# An antibody at the loops of a fish cystatin

A cysteine sits between a proline and an aspartate in one loop of a cystatin-A-like protein from the carp family, Cyprinidae. That loop, a neighbouring loop and the start of the chain form the site for our antibody Fv. Nothing here is tested at the bench: the structures and every change in binding come from computation.

The target sequence is: MSNFGGWSDIKLFNPEVKRICFEVRPEIEKKIGTDFKIFIPVVYSSQLVAGKNYMFKVLVNVDGDGVCVHALIFQALPCDGGELIVTEIQYPKSVDDPLIPPEHLQK

The starting heavy and light chains are: VH: EVQLQQSGAELVKPGASVKLSCKASGYDITEYFHYWVKQRPGQGPEWIGEINLKKNTIKFNEKFKSKATLTVDKSSSTAYIQLSSLTSEDSAVYYCSSLYRPLGYLIIEQYWGQGTTLTVSS VL: DVVMTQTPKFLLVSAGDRVTITCKASQSIEIYIAWYQQKPGQSPKLLIYYLDNRYTGVPDRFTGSGYGTDFTFTISAVQAEDLAVYFCQQMYVLPFTFGGGTKLEIK

Computed backbone of the complex, before any changes:
Amino acid sequence: MSNFGGWSDIKLFNPEVKRICFEVRPEIEKKIGTDFKIFIPVVYSSQLVAGKNYMFKVLVNVDGDGVCVHALIFQALPCDGGELIVTEIQYPKSVDDPLIPPEHLQK
Amino acid sequence: EVQLQQSGAELVKPGASVKLSCKASGYDITEYFHYWVKQRPGQGPEWIGEINLKKNTIKFNEKFKSKATLTVDKSSSTAYIQLSSLTSEDSAVYYCSSLYRPLGYLIIEQYWGQGTTLTVSS
Amino acid sequence: DVVMTQTPKFLLVSAGDRVTITCKASQSIEIYIAWYQQKPGQSPKLLIYYLDNRYTGVPDRFTGSGYGTDFTFTISAVQAEDLAVYFCQQMYVLPFTFGGGTKLEIK
């Protein structure tokens, strides 16, 4: 019995998803406790649920080998108000760390 | 056993009001949306509105906002719809339904009452 | 409100036939569609939710597919017990509108 609910392949940001990523930037910075000087969306994966989950890789420091944030975002359906919530943050991450969704959301 | 038991058929005159009931048993009603549907013969159902017991919010289809009042009495686990200023257009079968649809999960549990026939006749 | 245009309105088929019912949404609802069966004198019964998920106890012959605005409900081999009216419903934005229904009769 197959259905939607799996995570997408890793994708480059498009304009709509980039807007979402920048919309949640303040909450990401607040939860980490840092105002980043650089905030560059790199890649993402998404999951259709009752709403949508996003897993973002964001480059936030270019010194040395680079430092990223991996952020999990939930977007509610319009019937539920459309709210964006940062549900989990993994920081610091390297540029080469794979973007892996939390185990409780896999499949 | 989960059950939504609706009140009996109603025959009422134009201009009156009526209150229909839907008693829930066999499950925890607080995690569910409670909504009502109107269905006239040969037509698709129309979603009237819902009560979200978890958030204590009520939302309506705008078509029914001035026609219907929705309440839930938690102590008796009974949902109500009151229909006012009745006309022949209000004659239909009215169904209550309970819907579990948690945010972020592709899961639904849904229960239906047996329906209540409302006839508005002069 | 999202209008769900359901076709056909009537079907007369033989046992064993493949049945296809379509719903078109007036705007994208992505995957958030449900399909119901309503037998004579009974309340609606959920068959398929969130596009292609079968509700508990629903036989494999019932399937759903589509995306965005165009959706298909299929009964792979109709049985006599499938005599009913079938409805789609979008579950994306309030109010949760239904299609007009398809009456299925079996010769």

Numbering runs sequentially along each chain. Antibody residues are marked heavy or light, and the rest belong to the target. Each round mutates the parent, meaning the best design so far.

## Light CDR2 and CDR1

The predicted outcome of round 1, light D to H at position 52, is no real change in binding. The aspartate only grazes the target's S2 and F4. Histidine makes no lasting contact, and neighbouring light L51 loses its hold on F4. This CDR2 position seems peripheral, and the parent stays.

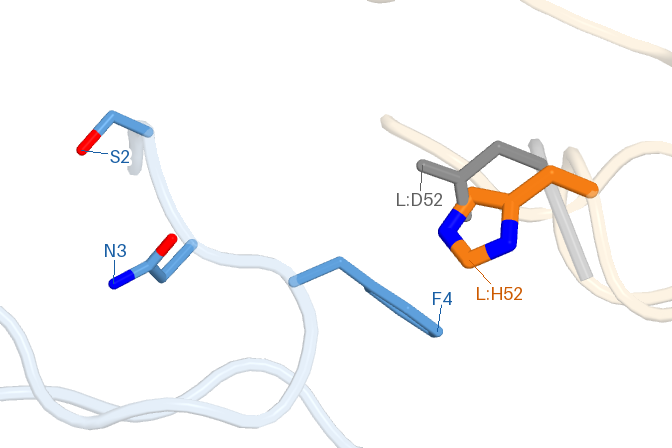
Light D to H at position 52 near S2, N3 and F4, with the old side chain gray, the new one orange and target residues blue. Throughout, dashed lines are the polar contacts of just the one model drawn; the discussion ignores those that don't recur across predictions.

With light Y to K at position 32, predicted binding goes down sharply. This CDR1 tyrosine hydrogen-bonds to the backbone of V49 and G51 and rests against L77. The variant cannot be placed reliably, so its contacts are unknown, but a flexible, charged lysine is probably a poor stand-in for a ring among nonpolar residues.

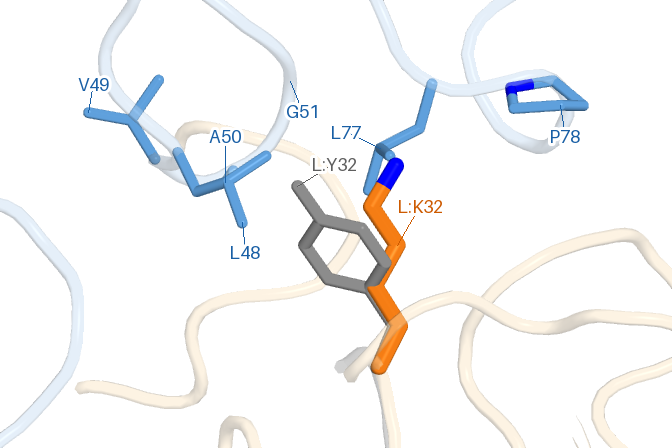
Light Y to K at position 32, overlaid on the parent's pose beside V49, G51 and L77.

## Heavy CDR3

If heavy R to S at position 101 is engineered in, the target is expected to find the antibody a much looser partner. The arginine forms a salt bridge with D80, which short, neutral serine cannot do. No trustworthy complex emerges, suggesting that this charge pair helps anchor the antibody.

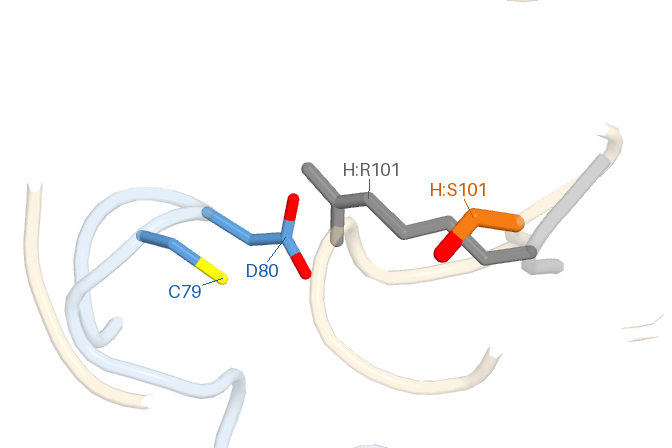
Heavy R to S at position 101, overlaid on the parent's pose near C79 and D80.

The variant with heavy Y to V at position 105 shows improved predicted binding and becomes the parent. Both side chains merely brush V49 and A50, so their contacts don't explain the gain. A small, branched valine may better suit the shape of the heavy CDR3 loop.

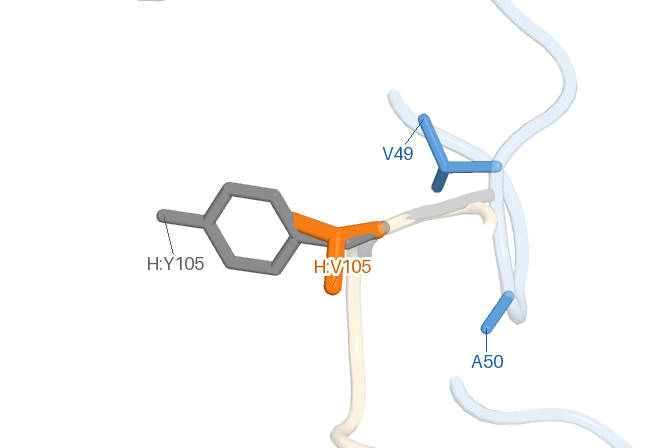
Heavy Y to V at position 105, next to V49 and A50.

## Around the cysteine loop

The computed outcome of light F to Y at position 96 is a loss of binding. Either ring in this CDR3 position lies against C79, but the added hydroxyl may be unwelcome in a nonpolar spot. Elsewhere, a contact that the parent makes between framework residue light Y67 and F4 disappears.

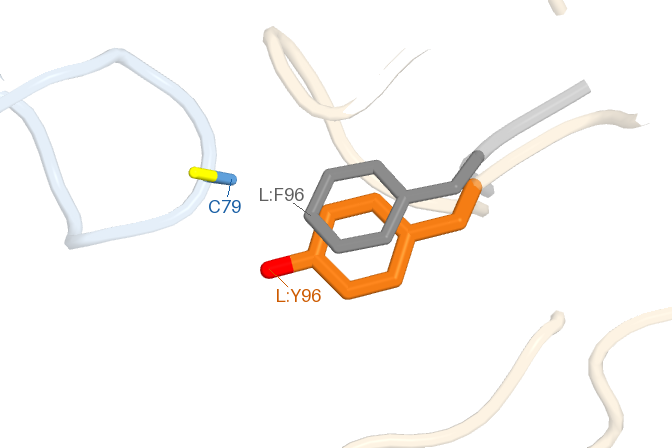
Light F to Y at position 96, beside C79.

In round 6, light Y to L at position 92, predicted binding falls steeply. Leucine, like tyrosine, sits against L77 and P78 and keeps the backbone hydrogen bond with C79. The contacts leave the drop unexplained, though a broad, flat ring may cover this surface better.

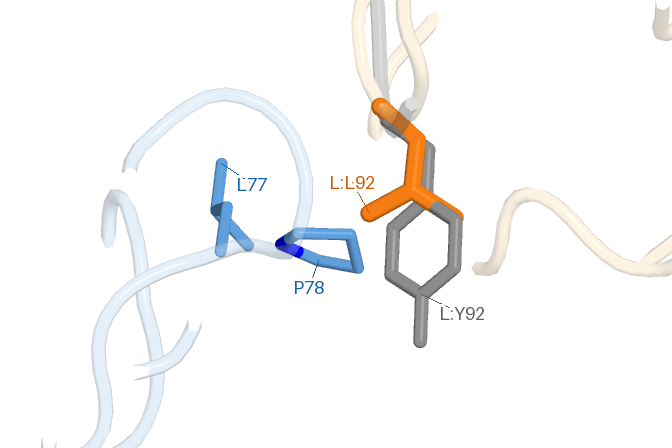
Light Y to L at position 92, against L77 and P78.

Put in heavy R to K at position 101, and the modelled antibody is a looser partner. Lysine keeps the salt bridge with D80, and the loss is milder than with serine. Charge seems to be only part of the job: arginine's flat guanidinium group can meet a carboxylate with more hydrogen bonds.

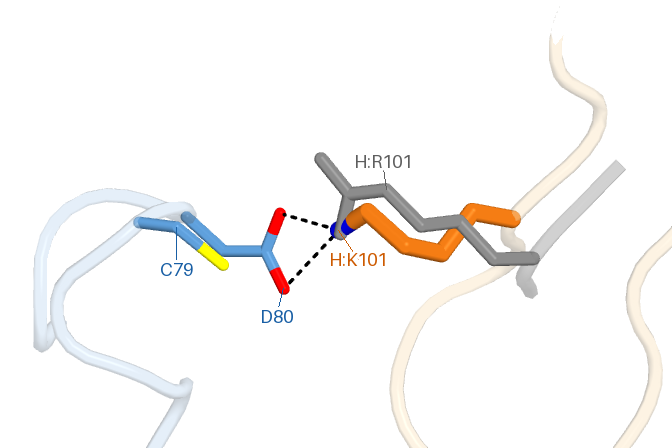
Heavy R to K at position 101, near C79 and D80.

The variant with light L to V at position 94 shows reduced binding in the model. Valine still touches C79, and heavy K59 gains a hydrogen bond to that cysteine's backbone. The new bond apparently does not compensate, perhaps because the shorter side chain fits less snugly.

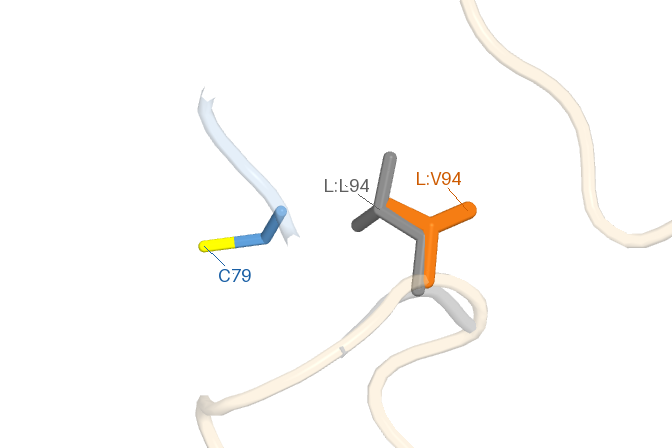
Light L to V at position 94, beside C79.

## The loop at V49 and A50

The predicted result of light Y to W at position 32 is a large loss of binding. Tryptophan keeps L77 and trades side-chain contact with V49 for L48 and A50, but forfeits the hydrogen bonds to V49 and G51. Heavy G104 and V105 gain backbone bonds with V49, while light Y67 leaves F4. An aromatic ring alone seems insufficient without tyrosine's size and hydroxyl.

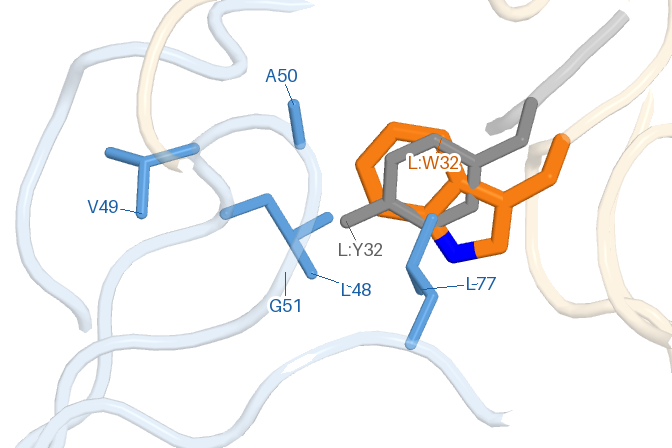
Light Y to W at position 32, among L48, V49, A50, G51 and L77.

With heavy L to H at position 106, computed binding goes down. Leucine lies against V49, whereas histidine meets F4. Light Y50 also picks up F4 as light L51 and Y67 lose it. A polar ring probably suits this greasy patch less well than leucine does.

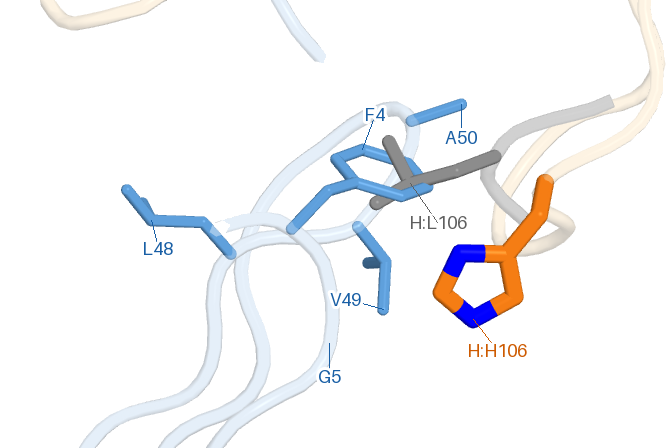
Heavy L to H at position 106, near F4 and V49.

Given light Y to R at position 50, the target is predicted to find the antibody a far looser partner. The CDR2 tyrosine covers A50, and with arginine there is no dependable structure to inspect. Alanine offers nothing to balance a positive charge, which may be the trouble.

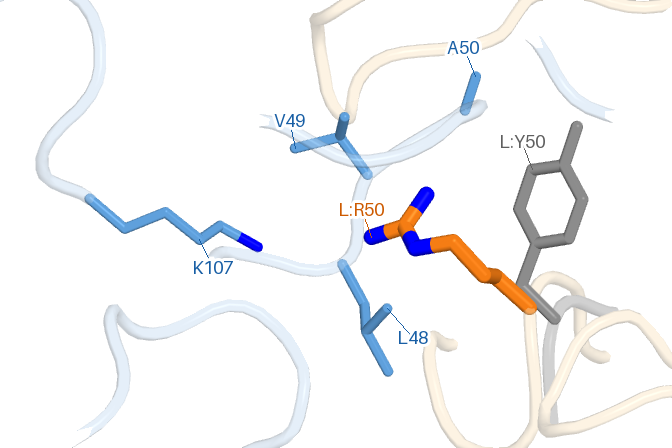
Light Y to R at position 50, overlaid on the parent's pose near V49 and A50.

## Light CDR3 and CDR1

The variant with light F to A at position 96 shows weaker predicted binding. Alanine makes no stable contact where phenylalanine reached C79, and light Y67 again loses F4. Removing the ring likely leaves a gap beside the cysteine.

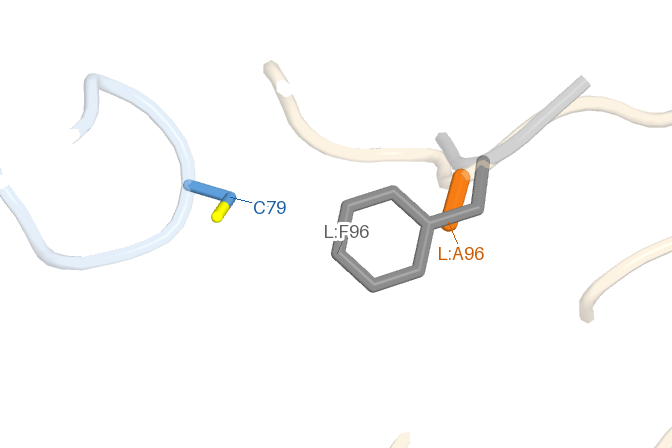
Light F to A at position 96, near C79.

The modelled outcome of light E to K at position 30 is a loss of binding. The CDR1 glutamate forms a salt bridge with the target's K52, and the mutation puts two positive charges close together instead. Repulsion replacing attraction is the likely cause.

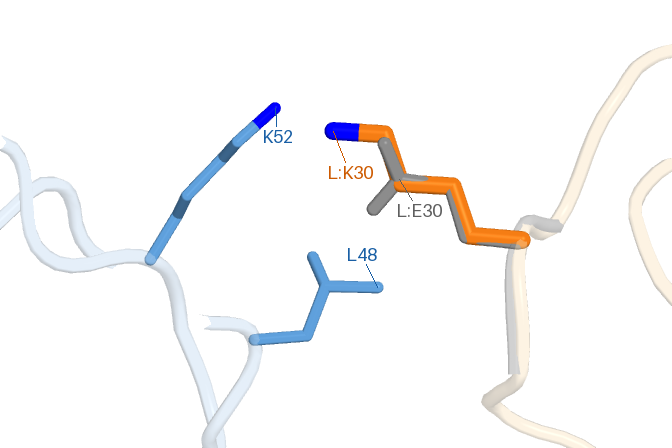
Light E to K at position 30, near L48 and K52.

With light Y to D at position 32, predicted binding drops heavily. Aspartate still touches L77 but loses the contact with V49 and the bonds to the V49 and G51 backbone, and light Y67 slips off F4. Lysine, tryptophan and aspartate all seem to miss tyrosine's combination of a ring and a well-placed hydroxyl.

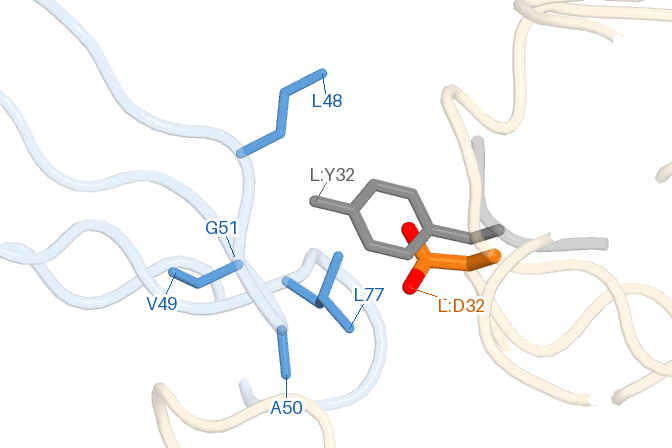
Light Y to D at position 32, beside V49, G51 and L77.

## From F74 to D80

If heavy L to P at position 103 is introduced, the target is expected to find the antibody a tighter partner. Leucine touches both F74 and D80, while proline keeps only F74. Contacts alone don't account for the gain, but proline restricts the backbone and may hold heavy CDR3 in a useful shape. This variant, which retains heavy V105, becomes the parent.

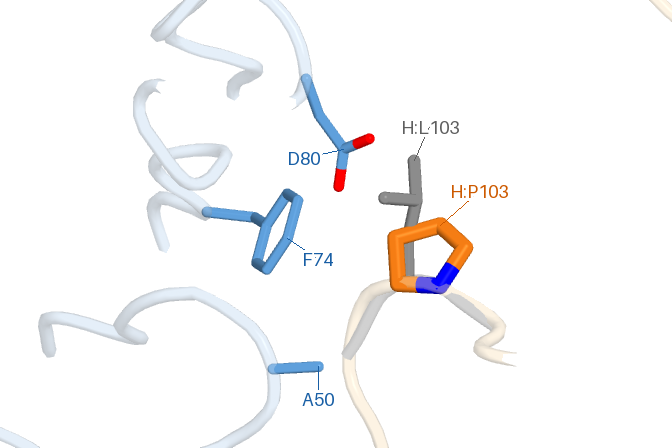
Heavy L to P at position 103, near F74 and D80.

The variant with heavy R to G at position 101 shows greatly reduced predicted binding. Glycine has no side chain to pair with D80 and, as with serine, no convincing complex appears. Both neutral replacements cost more than lysine, consistent with a need for positive charge here.

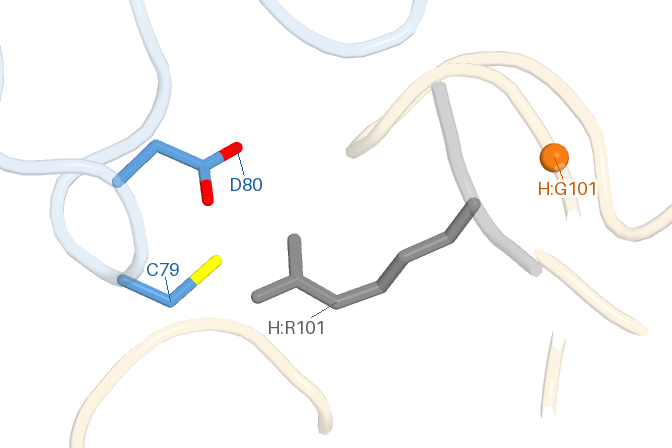
Heavy R to G at position 101, overlaid on the parent's pose near C79 and D80.

The computed outcome of light F to L at position 96 is weaker binding. Leucine only skims C79, where phenylalanine sat against it. Heavy L106 gains contact with F4, while light L51 and Y67 lose it. Together with tyrosine and alanine, this suggests the spot prefers a full, nonpolar ring.

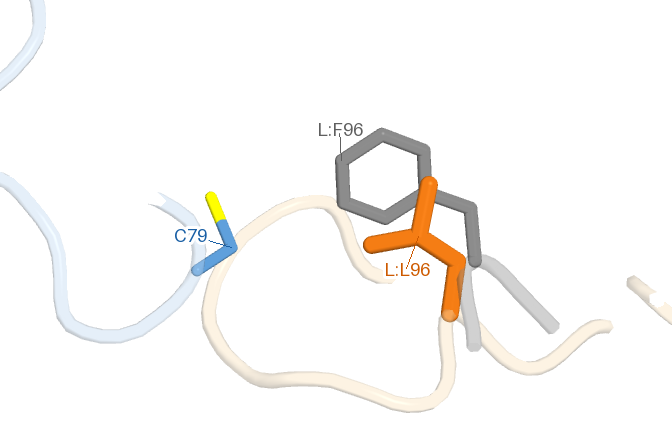
Light F to L at position 96, beside C79.

## The whole interface

The best design carries two mutations, heavy Y to V at position 105 and heavy L to P at position 103. It is predicted to bind far better than the starting antibody, and its interface is modelled with confidence.

Its sequences are: VH: EVQLQQSGAELVKPGASVKLSCKASGYDITEYFHYWVKQRPGQGPEWIGEINLKKNTIKFNEKFKSKATLTVDKSSSTAYIQLSSLTSEDSAVYYCSSLYRPPGVLIIEQYWGQGTTLTVSS VL: DVVMTQTPKFLLVSAGDRVTITCKASQSIEIYIAWYQQKPGQSPKLLIYYLDNRYTGVPDRFTGSGYGTDFTFTISAVQAEDLAVYFCQQMYVLPFTFGGGTKLEIK

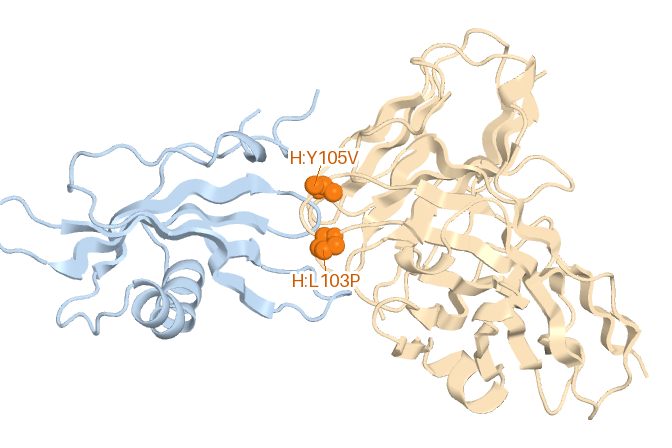
The final complex, with the target pale blue, the antibody pale orange and the side chains that differ from the start as orange spheres.

The predictions favor a mostly nonpolar interface with matched charges: arginine at heavy 101 for D80, and glutamate at light 30 for K52. They favor tyrosine at light 32 for the V49 and G51 backbone, at light 50 over A50, and at light 92 against L77 and P78. Around C79 they prefer leucine at light 94 and phenylalanine at light 96. In heavy CDR3, they favor proline at 103 against F74, valine at 105 and leucine at 106 against V49.

The changes they disfavor are removing or reversing the paired charges, putting charged or polar groups on the nonpolar patches, and shrinking the side chains around the cysteine loop. Even swaps that keep the same contacts, such as lysine at heavy 101 or leucine at light 92, are predicted to cost binding.